Engineer: The target is the BRCT domain of the Arabidopsis thaliana protein At4g02110: LPPKTYSGVKFALVGFNPIHGNSLRSKLVSGGGVDVGQFTQSCTHLIVDKLLYDDPICVAARNSGKVVVTGSWVDHSFDIGMLDNANSILY

The starting nanobody, numbered sequentially like the target, is: EVQLVESGGGLVQPGRSLTLSCAASGSTSSINGMGWYRQAPGKQRELVAAIAGESTGYADSVKGRFTISRDNAKNSIYLQMNSLRPEDTALYYCARTDLGEGRKIYWGQGTQVTVSS

Co-folded model of the target and the binder:
């Protein structure tokens, strides 16, 4: 049975080096997340290496109702075994 | 390196329309993280419209009047500006985020839009 931490999460990773990106992907997928590879309509979570205030992809994602978070959100959610509050780590 | 070339600015009367264009060139294959920004004299640069994939977003001040769109075949984005107001007067910039490691932001040189009677 897949772990349930990230069940329902369809994610895209943006801006990470390969080592960090692969580590986050491993956590997400092991927890039931689906890597959609690209920012698409089906994407529910955009995971970015850092928050940039005026980054167009983050603005468009938020306006479309998608969750925009950093790798810290993935790591913390993994550690506690449940989805963390995405708003507590966003600016 | 990515180069962004804006065009379509000019002087127009209030209530009129303009279409801005931004062509992206260089070593990128995607316009997924692109947008239009503007900076009026004495003000901070502000986001006007953003597009990524099929998703769009707008500043509250332009929502309903401006529309961002793209043409993937031309590697270009556009800003349709309707019902222009004097407060829309600004230097308009196209920007693109490199989605790889480091997420560098590329800026065009800007195109001036002046809305005046």
């Amino acid at each position: 049975l897949p772990p349930k931490t990230y069940s329902g999460v369809k994610f895209a990773l943006v801006g990470f080096n390969p080592i960090h990106g692969n580590s986050l992907r491993s956590k997400l997928v092991s927890g039931g997340g689906v890597d959609v590879g690209q920012f698409t309509q089906s994407c529910t979570h955009l995971i970015v290496d850092k928050l940039l205030y005026d980054d167009p992809i983050c603005v468009a994602a938020r306006n479309s109702g998608k969750v925009v978070v950093t790798g810290s959100w993935v790591d913390h959610s993994f550690d506690i075994g449940m989805l963390d509050n995405a708003n507590s780590i966003l600016y | 390196e990515v180069q962004l070339v804006e065009s379509g600015g000019g002087l127009v009367q209030p209530g009129r329309s303009l279409t801005l264009s931004c062509a992206a060139s260089g070593s990128t294959s995607s316009i997924n993280g692109m947008g239009w920004y503007r900076q009026a004299p004495g003000k901070q640069r502000e986001l006007v419209a953003a597009i990524a994939g099929e998703s769009t977003g707008y500043a509250d001040s332009v929502k309903g009047r401006f529309t961002i769109s793209r043409d993937n075949a031309k590697n270009s984005i556009y800003l349709q500006m309707n019902s222009l107001r004097p407060e829309d007067t600004a230097l308009y910039y196209c920007a693109r985020t490199d989605l790889g490691e480091g997420r560098k932001i590329y800026w065009g040189q800007g195109t001036q839009v002046t809305v005046s009677s």

Analyst: All structures and binding effects here are computed, not measured, and may be mistaken.

Engineer: What do L99→Y and E101→D in the binder's CDR3 do?

Analyst: They are predicted to strengthen binding, so this mutant becomes the parent sequence. Y99 keeps leucine's contacts with target V14, G15 and I57, and adds hydrogen bonds to target D55 and the I57 backbone. The shorter D101 only grazes target N17. Tyrosine plausibly suits this partly polar patch, though the two mutations share the credit.

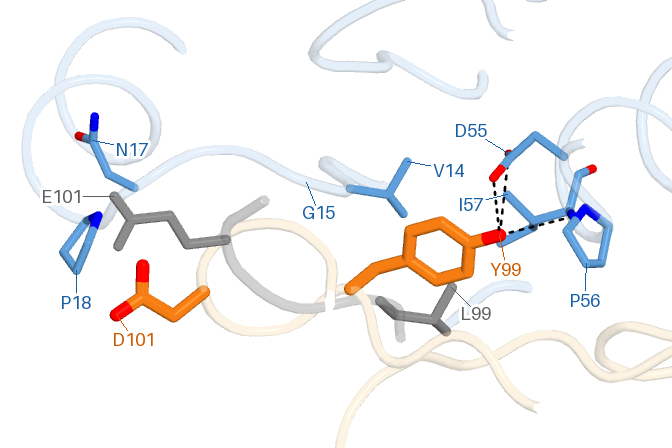
L99→Y and E101→D near target V14, N17, D55 and I57, with old side chains gray, new ones orange and target residues blue. Only one of the repeated predictions is pictured each time, with dashes for its possible hydrogen bonds; a bond that most other predictions lack is treated as absent in the text.

Engineer: What about G57→R in CDR2 with R103→N in CDR3?

Analyst: The calculation strongly disfavors them and finds no reliable pose. In the parent sequence, R103 forms salt bridges with target D49 and D55, which neutral asparagine cannot make. Arginine may also crowd the place where G57 skims target V59 and A60.

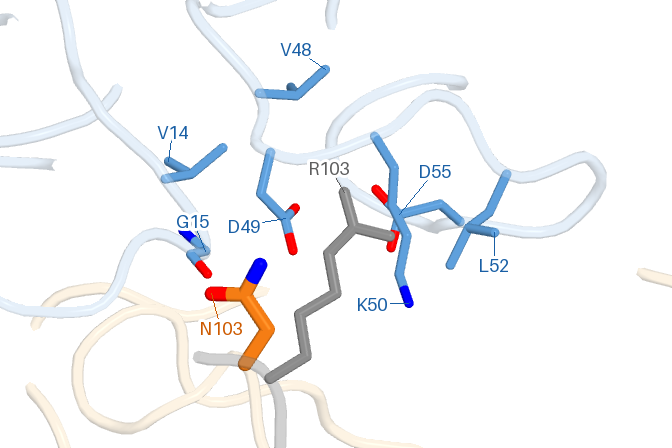
R103→N laid onto the parent's pose, beside target D49, L52 and D55.

Engineer: And T28→K with G33→A, both in CDR1?

Analyst: The modelled interface improves, and both are carried forward. Binder position 28 makes no lasting contact either way. A33 rests against target P56 and I57, where glycine hardly reached P56, so its methyl group probably fills a small hydrophobic gap.

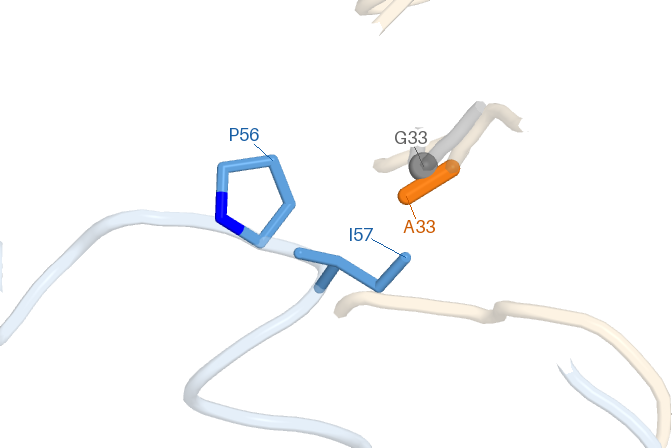
G33→A beside target P56 and I57.

Engineer: How does G53→W in CDR2 fare with R103→N?

Analyst: It underperforms badly in silico. W53 reaches target T40, but N103 gives up both salt bridges, and binder G102 loses its backbone hydrogen bond to target G15. One new contact seems a poor exchange for the charge pairing.

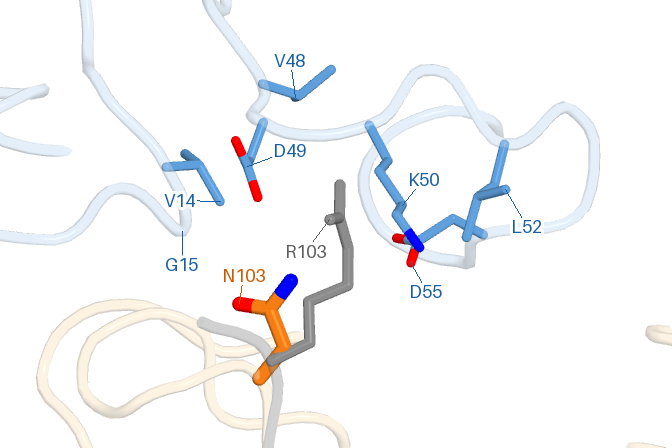
R103→N with target G15, D49, K50 and D55.

Engineer: Suppose Y99→L and D101→E restore the original CDR3.

Analyst: That is predicted to weaken binding greatly. Leucine has no hydroxyl, and the hydrogen bonds to target D55 and I57 disappear. E101 lies against target F16 and N17, apparently without compensating. This supports the Y99 and D101 pair without separating their effects.

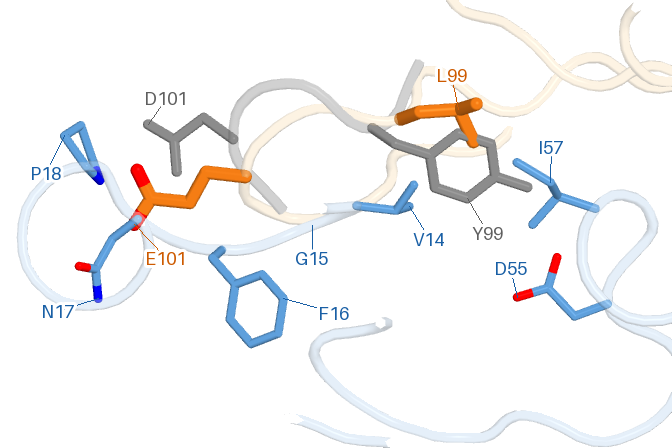
Y99→L and D101→E near target F16, N17, D55 and I57.

Engineer: What happens with G57→D and D101→L?

Analyst: They are predicted to be highly deleterious, with no dependable placement of the binder. Both original residues touch the target only lightly, so lost contacts explain little. Aspartate may fit poorly beside hydrophobic target V59, or the binder may need glycine's flexibility.

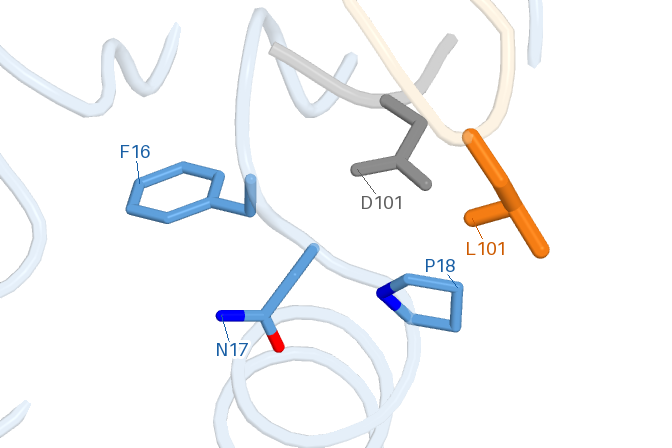
D101→L superimposed on the parent's pose, near target F16, N17 and P18.

Engineer: And S30→R in CDR1 with G53→S?

Analyst: This mutant is disfavored by the calculation. R30 hydrogen-bonds to the target's G37 backbone and leans on its Q38, while S53 meets target F39. However, binder I31 leaves target I57, and Y99 loses its backbone bond to target G15. Gains at the edge may come at the center's expense.

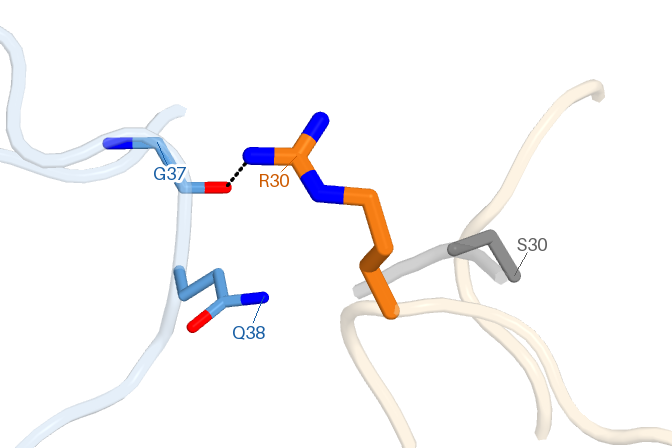
S30→R beside target G37 and Q38.

Engineer: What of S55→R and G57→L, both in CDR2?

Analyst: The modelled interface deteriorates sharply, leaving no trustworthy pose. The parent's small S55 fits against target F39 and A60 and hydrogen-bonds to target S64. With G57 also near that surface, there may be no room for two large side chains.

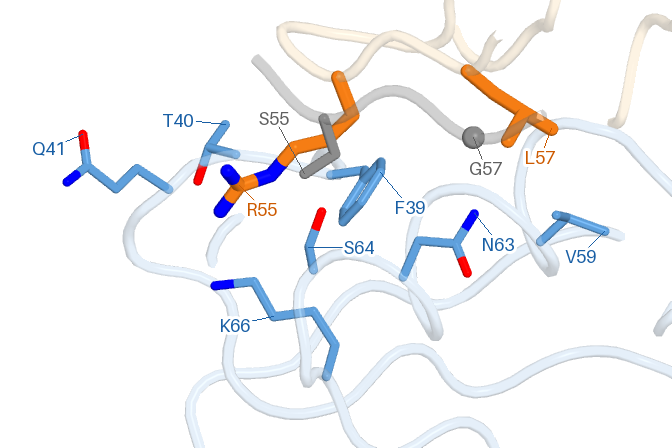
S55→R and G57→L with target F39, V59, N63 and S64.

Engineer: How about Y99→N with R103→Y?

Analyst: Binding is predicted to weaken severely, and no convincing complex emerges. Both replaced residues engage target D55 in the parent sequence. Removing the ring at 99 and the charge at 103 together probably undoes CDR3's hold.

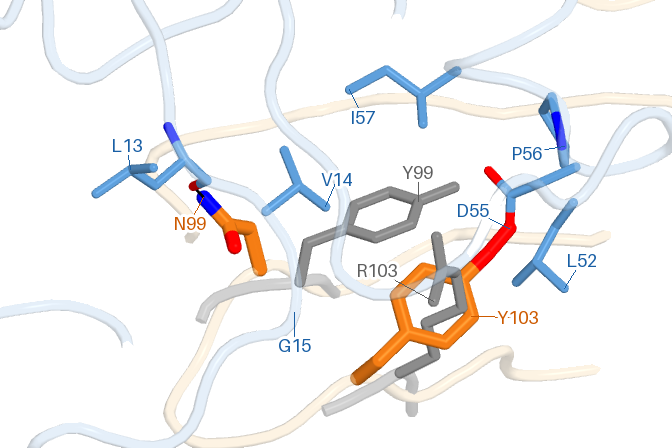
Y99→N and R103→Y near target V14, L52, D55 and I57.

Engineer: And if R103→Y comes with I31→L in CDR1?

Analyst: That underperforms the parent sequence in silico. L31 adds contacts with target V14 and F39. Y103 still touches target L52 and hydrogen-bonds to target D55, but both salt bridges are gone, which may outweigh the extra packing.

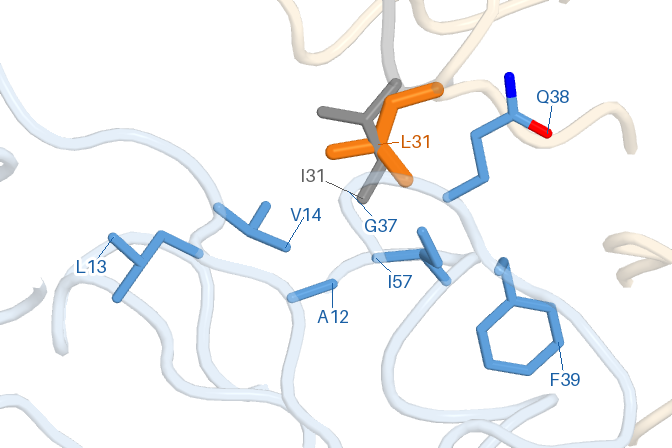
I31→L among target V14, Q38, F39 and I57.

Engineer: What do I31→W and R103→K give?

Analyst: They are heavily disfavored by the calculation. K103 pairs with target D55 but not D49, whereas arginine's broad charged group spans both. W31 spreads toward target A12 and V14 and leaves I57, while binder Y99 and G102 lose their backbone bonds to target G15. Either mutation could be responsible.

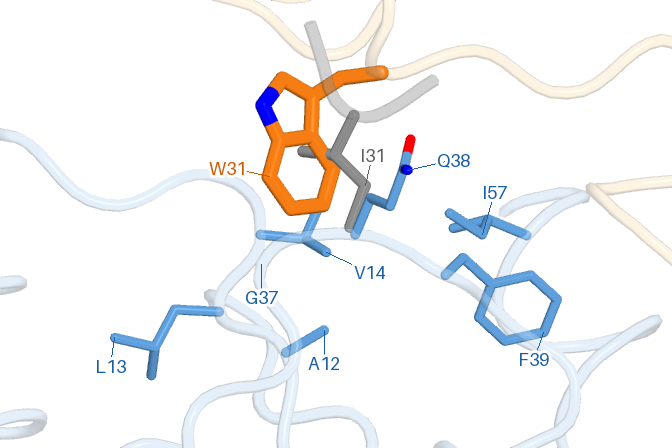
I31→W among target A12, V14, G37 and Q38.

Engineer: What about K28→T with T56→Y in CDR2?

Analyst: The pair is predicted to be beneficial and joins the parent sequence. Binder position 28 still makes no steady contact. Y56 loses threonine's backbone bond to target N63 and merely brushes target V59 and A60. Elsewhere, binder I31 gains target F39 and binder A50 regains target V59, while other packing on target A60 and L52 is lost. These contacts do not clearly explain the gain.

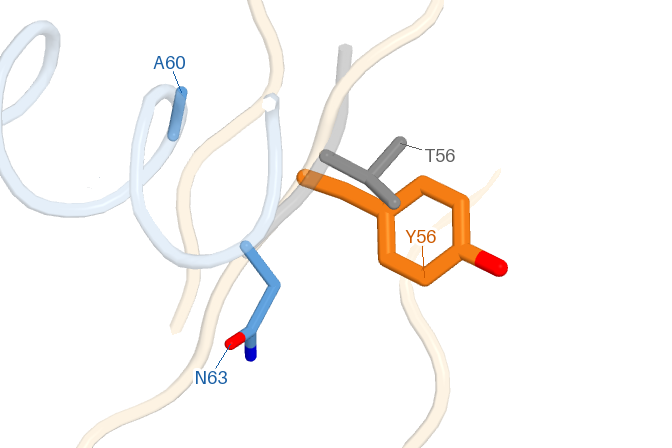
T56→Y beside target A60 and N63.

Engineer: And A33→W with Y56→V?

Analyst: The modelled interface deteriorates drastically, with no credible pose. A33 sits against target P56 and I57, in a space likely too small for tryptophan. The valine's share cannot be separated out.

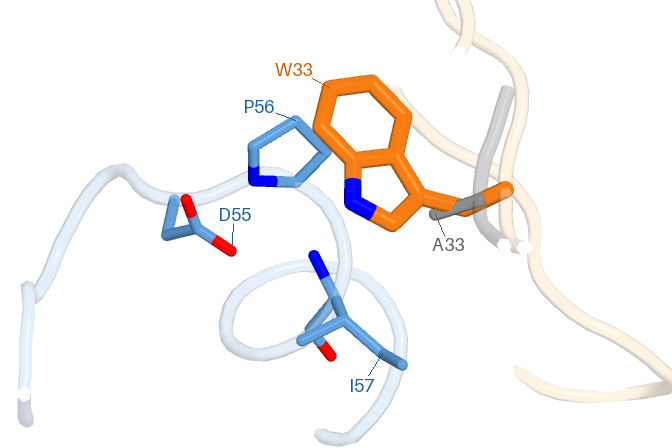
A33→W laid onto the parent's pose, by target D55, P56 and I57.

Engineer: How do A52→M in CDR2 and G100→Y in CDR3 fare?

Analyst: They are predicted to weaken binding substantially. M52 keeps target F39 and adds I57, and Y100 reaches target P18. Yet binder I31 loses target F39 and binder A33 loses target I57, suggesting that the added bulk displaces existing packing.

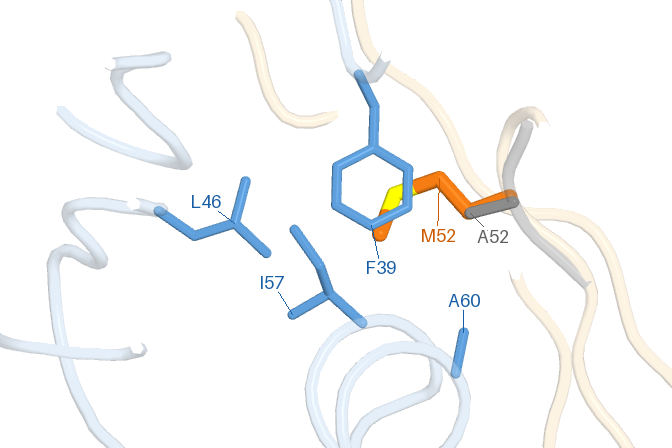
A52→M near target F39, L46, I57 and A60.

Engineer: What about T97→N and Y99→R in CDR3?

Analyst: This mutant underperforms by a wide margin in silico and cannot be placed reliably. T97 only skims target P56, so the likelier cause is losing tyrosine's fit against target V14, D55 and I57. A positive charge near the target's D55 is apparently not enough.

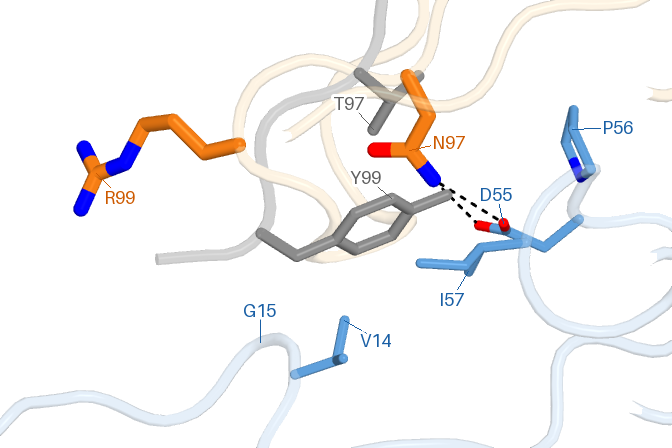
T97→N and Y99→R with target V14, D55, P56 and I57.

Engineer: And A52→V with D101→I?

Analyst: They are predicted to be strongly deleterious. I101 touches target P18 as aspartate does, and V52 adds target I57 and A60. But binder I31 loses target F39 and I57, and binder S29 loses its backbone bond to target Q38. As with methionine, a larger residue at 52 may push CDR1 aside.

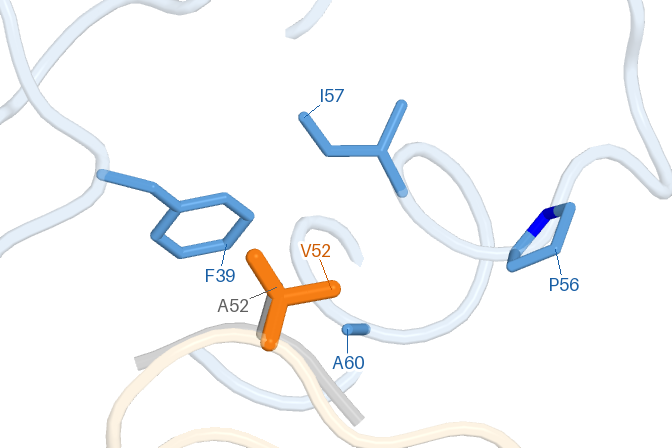
A52→V near target F39, P56, I57 and A60.

Engineer: What do S29→F in CDR1 and D101→E do?

Analyst: The calculation disfavors them. F29 loses the backbone bond to target Q38 and finds no stable replacement, while E101 shifts from target P18 to N17. Binder I31 again comes away from target F39 and I57, so CDR1 may be less well seated.

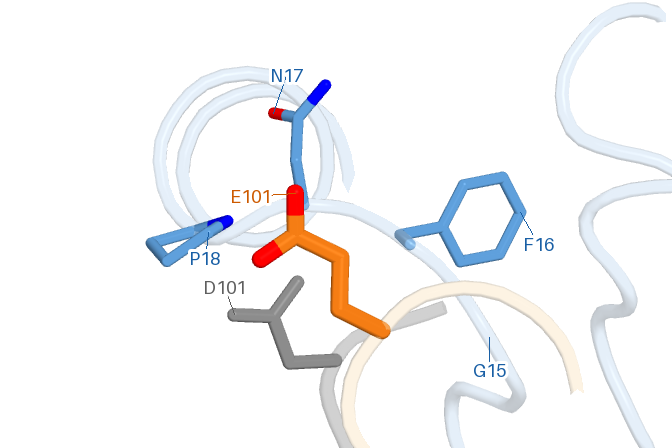
D101→E beside target F16, N17 and P18.

Engineer: Which design comes out best overall?

Analyst: The one carrying G33→A, T56→Y, L99→Y and E101→D, with position 28 back to threonine. It far outperforms the start in silico, and its interface is confidently predicted: EVQLVESGGGLVQPGRSLTLSCAASGSTSSINAMGWYRQAPGKQRELVAAIAGESYGYADSVKGRFTISRDNAKNSIYLQMNSLRPEDTALYYCARTDYGDGRKIYWGQGTQVTVSS

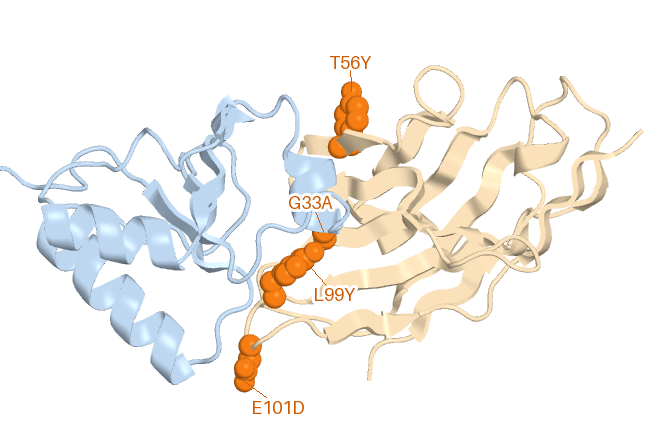
The final complex, with the target pale blue, the binder pale orange and side chains that differ from the start as orange spheres.

Engineer: So what does this target want from a binder?

Analyst: The predictions favor a CDR3 with tyrosine at 99, packing against target V14 and I57 while hydrogen-bonding to D55, and arginine at 103, bridging target D49 and D55. The backbones of binder 99 and 102 should stay paired with target G15. Around this core, they favor binder I31 and small residues at 33, 52 and 55 against the target's F39, P56 and I57, with binder L47 and A50 covering target P56 and V59. Binder Y56 and D101 belong to favored pairs, though their roles are less clear.

Because the mutations come in pairs, single-position preferences remain inferences. The predictions argue against replacing binder Y99, R103 or G57, and against bulk at 31, 33, 52 or 55 that may disturb packing already in place.